# Side-chain substitutions in a minibinder against a Ferritin/DPS protein

The target was a Ferritin/DPS domain-containing protein from Flavobacterium.

Target sequence: MAVNETRFGLSKKEITSSTDNLTIILGSEMVFYVKMRNYHWNISGNSFIELHRLIEEQYKKVEFLIDEIAERISKLGGKAIGSMQEFLKNSVLEEAKTTTVGQKEMLEDLWNDHNTMAKKLREFIETIDEETSDLVTVDFLTSVLESHESMGWMLKKYLS

Starting binder sequence: GLSPKTADVVRKVRKYAKTLGTVDSFVAEQRAAGPESDEEPMRILRKQARKLGITVNELLDLLQ

Folding the sequences together gives this model.
Amino acid sequence: MAVNETRFGLSKKEITSSTDNLTIILGSEMVFYVKMRNYHWNISGNSFIELHRLIEEQYKKVEFLIDEIAERISKLGGKAIGSMQEFLKNSVLEEAKTTTVGQKEMLEDLWNDHNTMAKKLREFIETIDEETSDLVTVDFLTSVLESHESMGWMLKKYLS
Amino acid sequence: GLSPKTADVVRKVRKYAKTLGTVDSFVAEQRAAGPESDEEPMRILRKQARKLGITVNELLDLLQ
Repeated sequence: MAVNETRFGLSKKEITSSTDNLTIILGSEMVFYVKMRNYHWNISGNSFIELHRLIEEQYKKVEFLIDEIAERISKLGGKAIGSMQEFLKNSVLEEAKTTTVGQKEMLEDLWNDHNTMAKKLREFIETIDEETSDLVTVDFLTSVLESHESMGWMLKKYLS
Repeated sequence: GLSPKTADVVRKVRKYAKTLGTVDSFVAEQRAAGPESDEEPMRILRKQARKLGITVNELLDLLQ
């Protein structure tokens, strides 16, 4: 039996630290993705064309990030979670409201979620950088953080 | 020697470099790429050098 405790110069403990943090981000991004698809389908009102397209651009970006996060987990020797129950269990984000909400509430919810993701990503980046030598995951999560800051900034412009 | 913080950064960067080849080949490649490269190795080097308050070239010197 071959036990592969190391990958790319990382110990089993370091791999577990990185993959545990990545799993929370993965679950959160999936919840976010579904919320964005919901709001893309249901948004109406002033500036509908622009907002419909903006939300689509954002969930396509999040879809790409989801794949990269899951593949990073796999590259480290972990197993990416893959069921709706697992995504919800691991998410720091909440699902969309179940009742009809207006355009402003949708945009506020997305803005708040980008802020929550950015805060959590900063915490995980600091943890991984301080506790491990997984500099590649630190670099990767920094790019994910930048994406959320950019997307959040765009939404904030509609809320001023 | 090196301060504990600098030694830790050097150790981590050497470990990363060894996943790509040798430390010496890594240093040569990054000197050739230059500090403005937007590739992963240089992004990592810039972040680590910034943590230490040194230039990328100074960090590369410390790796060897």

All structures and effects on binding described here were computed predictions, and none was measured.

1. The starting binder served as the first template, the design to be modified and compared against. R43→Y replaced an arginine on its third helix that lay against target D139 and formed a salt bridge with it. The substitution was predicted to impair binding severely, and the mutant could not be placed reliably on the target. Tyrosine has no positive charge, so losing the ion pair was a likely cause.

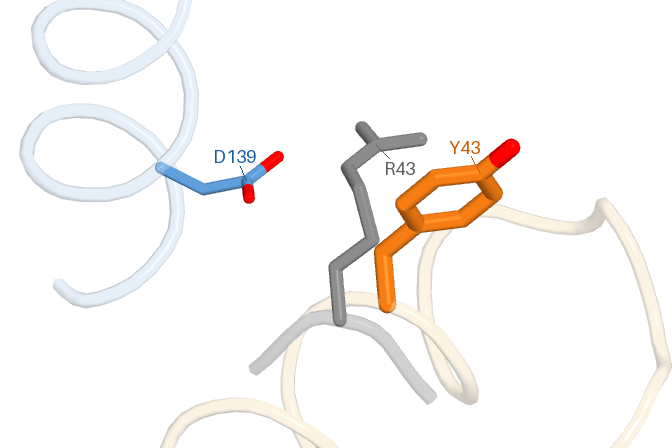
R43→Y near target D139, with the old side chain in gray, the new one in orange and target residues in blue. The close-ups each come from a single predicted structure, whose polar contacts are dashed; a bond that most other predictions lack is treated as absent in the text.

2. K15→A was combined with Q48→M. On the binder's first helix, K15 had formed a salt bridge with target E14 and hydrogen bonds with S133 and the G9 backbone; on the third, Q48 had rested on target L135. Predicted binding was greatly impaired, and no dependable complex emerged. Both substitutions removed polar groups, but their effects could not be separated.

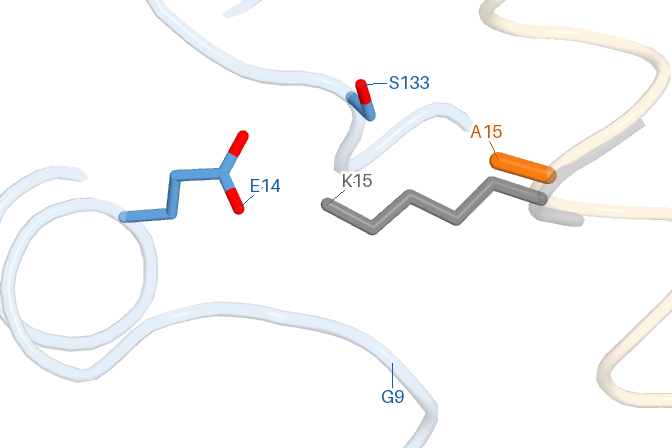
K15→A with target G9, E14 and S133.

3. K12→D and T19→V both altered the first helix. Binder K12 had hydrogen-bonded to the backbone of target D129 and T132 and touched T132 and S133, while binder T19 had met target F8. The pair was predicted to impair binding and left the binder's position uncertain. Aspartate cannot donate hydrogen bonds to backbone carbonyls as lysine does, although V19 may also have contributed.

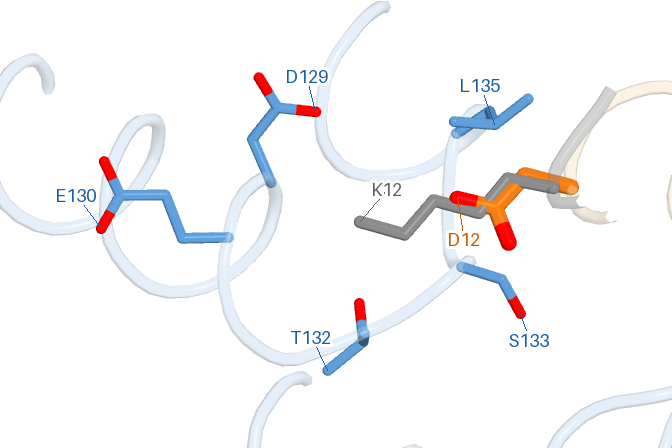
K12→D beside target D129, T132 and S133.

4. R43→M and Q48→S changed the binder's salt-bridge partner for target D139 and its glutamine against target L135. A large impairment of binding was predicted, with no trustworthy arrangement of the chains. As in mutant 1, position 43 had lost its charge, a plausible cause that the shortening of residue 48 may have compounded.

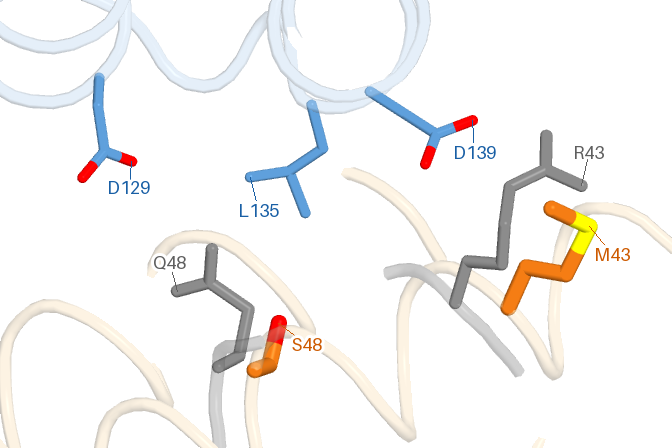
Q48→S and R43→M with target D129, L135 and D139.

5. Y16→F removed the hydroxyl from a binder ring lying on target V136, and I44→K replaced a third-helix isoleucine nestled against target L135, V136 and D139. Together they were predicted to impair binding sharply. The interface could not be modelled with confidence, but placing a charge against nonpolar side chains seemed the more disruptive change.

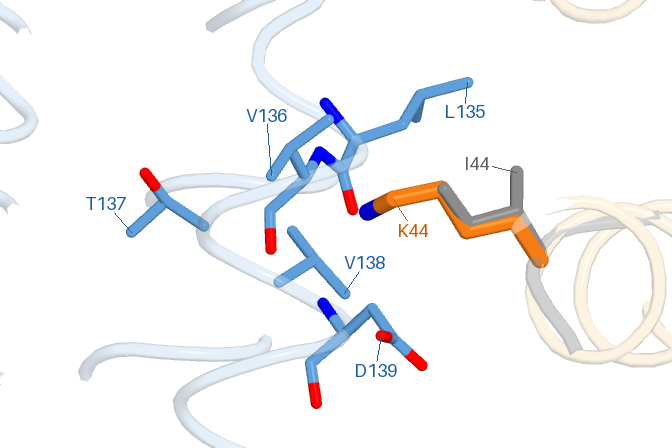
I44→K, superimposed on the template's pose, with target L135, V136 and D139.

6. This mutant carried R14→K and E40→Q. Binder R14, on the first helix, had no consistent target contact, whereas E40, on the third, touched target V136 and sat close to the negatively charged D139. The substitutions were predicted to improve binding, and both entered the template. Q40 stayed against V136 and hydrogen-bonded to D139, while K14 found no regular partner. Exchanging charge repulsion for a hydrogen bond was the likely benefit, though neither substitution was tested alone.

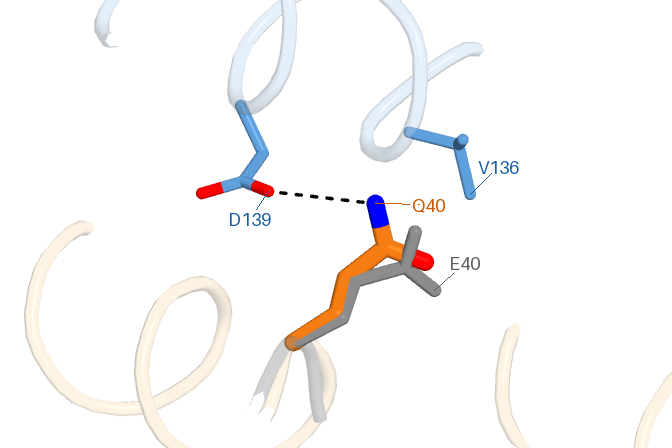
E40→Q beside target V136 and D139.

7. V13→L and K18→E modified the first helix, where V13 only grazed target L135 and K18 made no lasting contact. Predicted binding was essentially unchanged, so the template was retained. Binder L13 settled against L135, but binder Q48 lost its contact with that residue, and E18 remained unengaged. One contact may simply have replaced another.

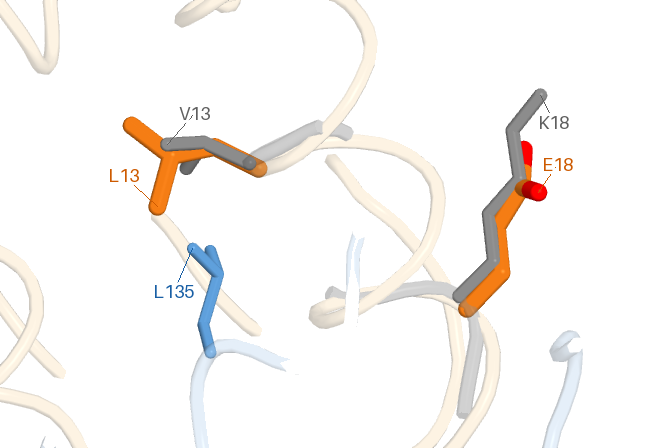
V13→L and K18→E, shown with target L135.

8. V13→L was next made alone, enlarging the valine that skimmed target L135. Again the prediction was for little change in binding, and the substitution was not kept. L13 reached L135, while binder Q48 and K51 no longer pressed against target L135 and D129, respectively. The added packing was perhaps offset by these losses.

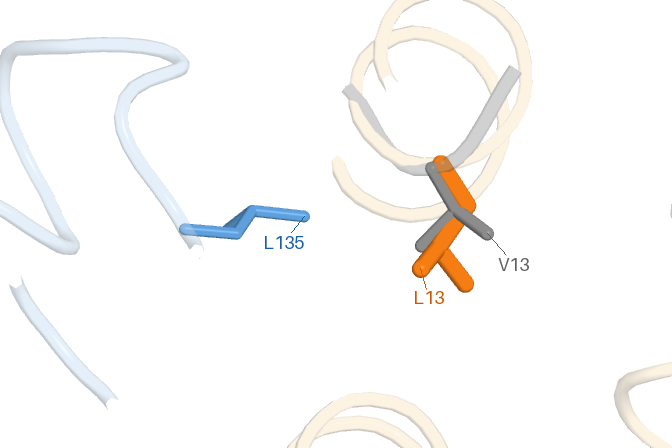
V13→L next to target L135.

9. K12→L and K47→I put aliphatic side chains in place of binder lysines. K12 had bonded to the target backbone at D129 and T132, and K47, on the third helix, had leaned on target V138. Binding was predicted to be strongly impaired, and the complex was poorly defined. Leucine's side chain cannot form hydrogen bonds, a probable problem at position 12, but I47 could have shared the responsibility.

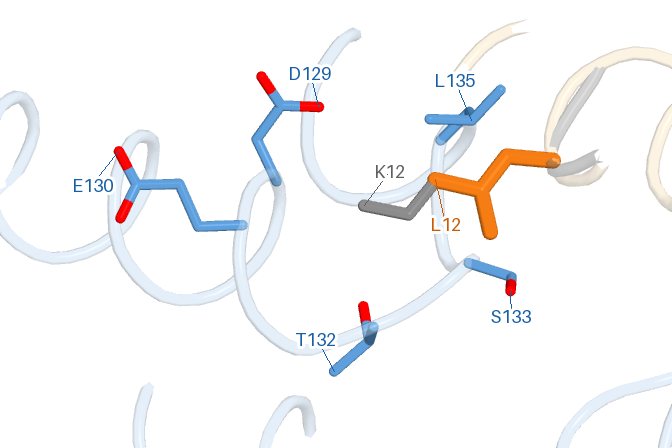
K12→L, overlaid on the template's pose, with target D129, T132 and S133.

10. K15→I replaced the binder lysine linked to target G9, E14 and S133, and E29→Q changed a second-helix residue with no regular target contact. The mutant was predicted to bind about as well as the template and was not adopted. I15 lay against G9 without the former polar bonds. Those bonds thus appeared replaceable, hinting that mutant 2 had suffered from alanine's small size or from Q48→M.

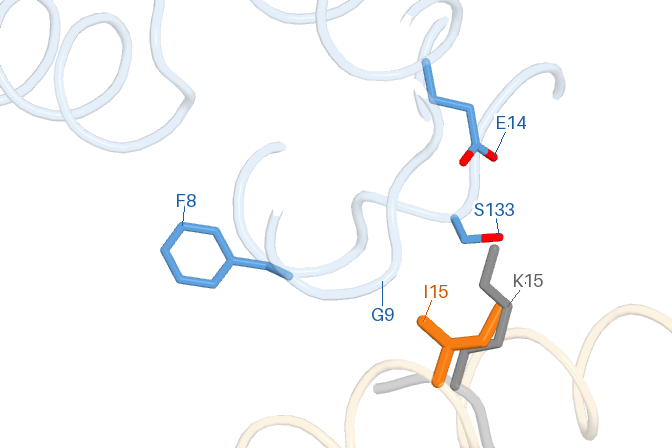
K15→I among target F8, G9, E14 and S133.

11. K47→V shortened the binder side chain that rested on target V138. This was predicted to impair binding. V47 kept no stable hold on the target, and binder K12 also stopped packing against target T132. Valine was probably too short to span the gap to V138.

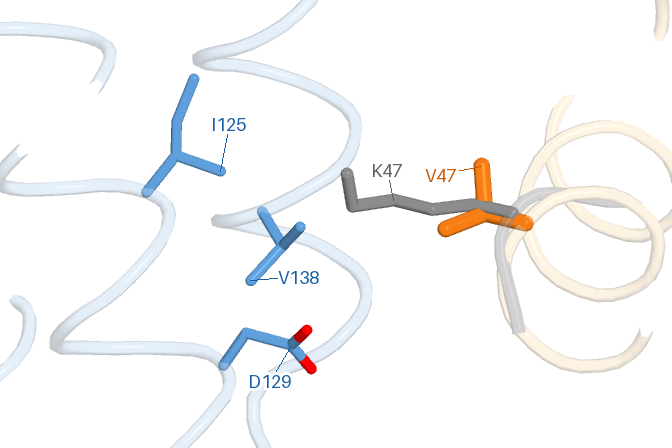
K47→V with target I125, D129 and V138.

12. K47→Y exchanged the same lysine, the neighbour of target V138, for an aromatic residue. Predicted binding improved, making this mutant the template. Y47 touched target I125 as well as V138, although binder K12 and Q48 gave up packing against target T132 and L135, respectively. A broad ring seemed to cover this nonpolar patch better than a slender lysine or a short valine.

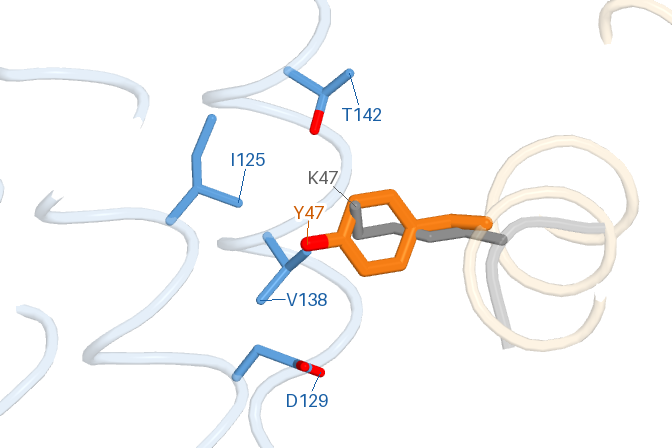
K47→Y with target I125, D129, V138 and T142.

13. Q40→E was paired with I44→M. Binder Q40 had touched target V136 and hydrogen-bonded to D139, and binder I44 had fitted against both of these and L135. The combination was predicted to impair binding heavily and gave no credible docked structure. Renewed repulsion from D139 would agree with mutant 6, though flexible methionine might also have fitted less well than isoleucine.

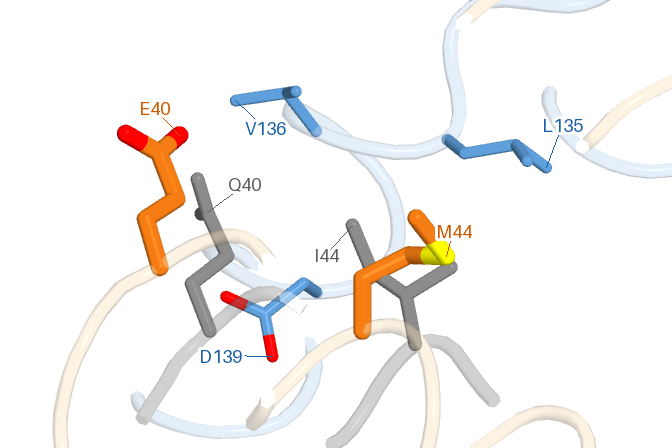
I44→M and Q40→E near target L135, V136 and D139.

14. K12→F and R43→N removed basic residues from the binder. K12 had bonded to the backbone of target D129 and T132 while lying along S133 and L135, and R43 had paired with target D139. Modelled binding was far weaker, with the binder's placement unresolved. Either the lost backbone bonds or the lost salt bridge could have been responsible.

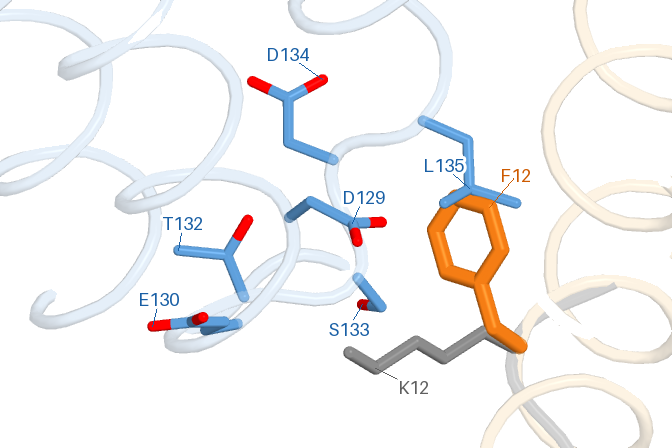
K12→F, laid over the template's pose, with target D129, T132, S133 and L135.

15. K12→M alone replaced the lysine bonded to the backbone of target D129 and T132 with an uncharged chain of similar shape. It was predicted to impair binding greatly. M12 still lay along target S133 and L135, but the hydrogen bonds were gone. Because that packing survived, the result pointed to lysine's charged, hydrogen-bonding tip as the important feature.

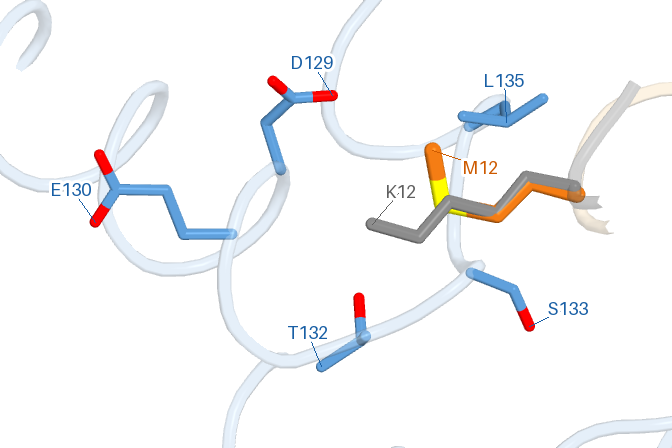
K12→M beside target D129, T132, S133 and L135.

16. V13→A trimmed the binder residue that brushed target L135, and Q40→R replaced the glutamine that met target V136 and D139. Impaired binding was predicted. A13 remained in marginal contact, while R40 lay against V136 and D139 and formed a salt bridge with the latter. These contacts did not explain the decline, showing that an added salt bridge was no guarantee of a predicted gain.

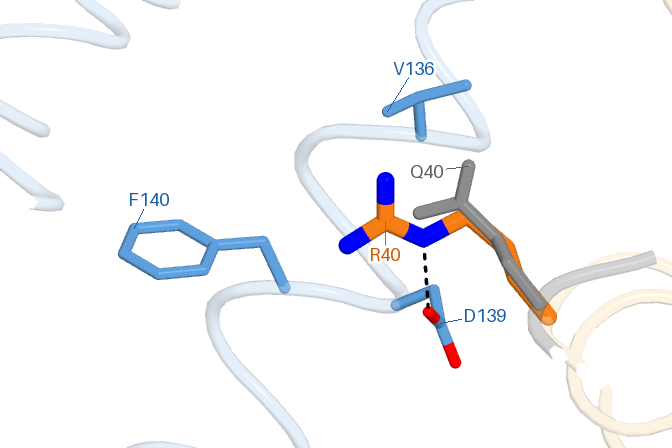
Q40→R with target V136, D139 and F140.

17. V13→L was combined with Y47→F. Binder V13 had scarcely reached target L135, and Y47 had covered target I125 and V138. The pair was predicted to improve binding, and both were carried into the template. L13 rested on L135, F47 added target D129 to the ring's contacts, and binder K12 regained its packing against target T132. Since V13→L had been neutral earlier, removing the hydroxyl was a plausible source of the gain, but leucine may have behaved differently in this template.

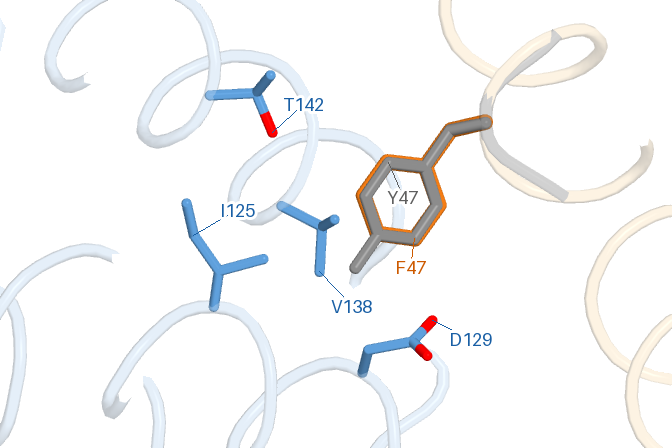
Y47→F among target I125, D129, V138 and T142.

18. I44→E and K51→F altered the binder's third helix, where I44 contacted target L135, V136 and D139, and K51 lay against target D129 in a salt bridge. A steep loss of binding was predicted, and no clear binding mode remained. Glutamate would have brought a negative charge to a partly nonpolar, partly acidic surface, and phenylalanine could not keep the salt bridge. Either might have been costly.

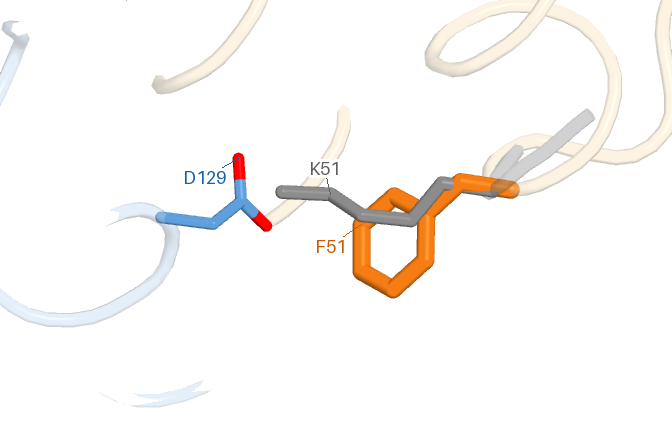
K51→F, superimposed on the template's pose, with target D129.

19. K12→Q and K51→W replaced the binder lysines that engaged target D129, the former through its backbone and that of T132, the latter through its side chain. The mutant was predicted to impair binding severely and had no reliable orientation on the target. Glutamine can donate hydrogen bonds but lacks lysine's charge and reach, which may have mattered; the simultaneous loss of the K51 salt bridge left the question open.

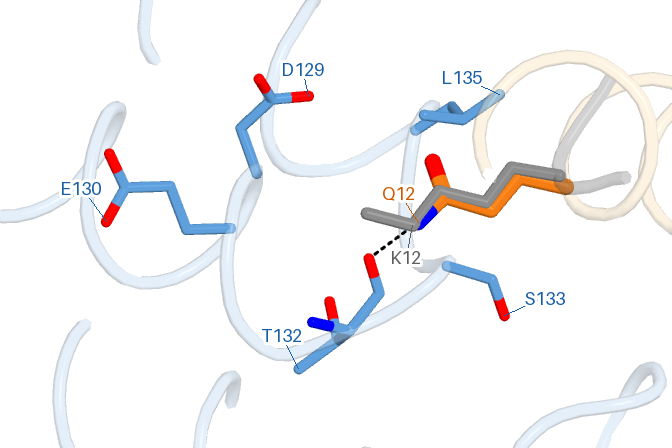
K12→Q near target D129, T132, S133 and L135.

The best design was mutant 17, which differed from the start by V13→L, R14→K, E40→Q and K47→F. It was predicted to bind far better than the starting binder, through a confidently modelled interface.

Final binder sequence: GLSPKTADVVRKLKKYAKTLGTVDSFVAEQRAAGPESDEQPMRILRFQARKLGITVNELLDLLQ

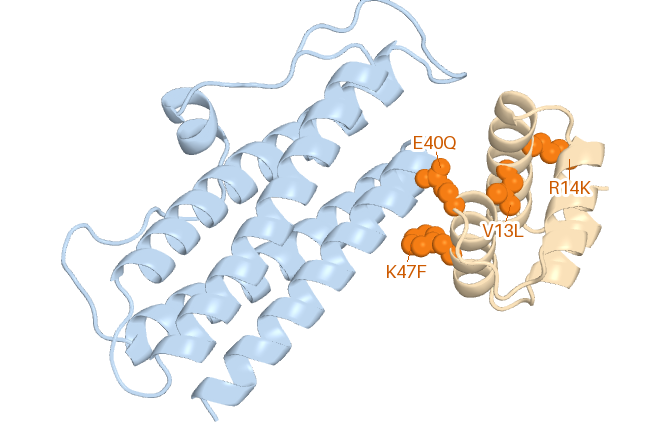
The whole final complex, with the target in pale blue, the binder in pale orange and the side chains that differ from the start as orange spheres.

The predictions favored a binder whose first and third helices covered the target's nonpolar I125, L135, V136 and V138 while offering positive charges to its D129 and D139. The clearest preferences were for lysine at binder position 12, hydrogen-bonded to the target backbone, and arginine at 43, paired with D139. Every mutant that replaced either was predicted to bind more weakly, including a single substitution at each. Binder K51, paired with target D129, and I44, seated on target L135 and V136, also appeared worth keeping, although they were changed only alongside other residues.

At binder position 47, the predictions favored an aromatic ring reaching target I125 and V138, with phenylalanine faring best in the company of L13. At position 40 they favored a neutral amide that could hydrogen-bond to target D139. Binder Y16 on target V136 and Q48, finally hydrogen-bonded to target D129, also belonged to the interface but were never tested singly. Binder position 15 appeared to accept either lysine or isoleucine.

The changes to avoid, by these predictions, were removing the positive charge at binder position 12 or 43 and shortening residue 47 to valine. Less certainly, because the evidence came from paired substitutions, they also argued against a charge of either sign at position 40 or 44 and against an aromatic residue at 51.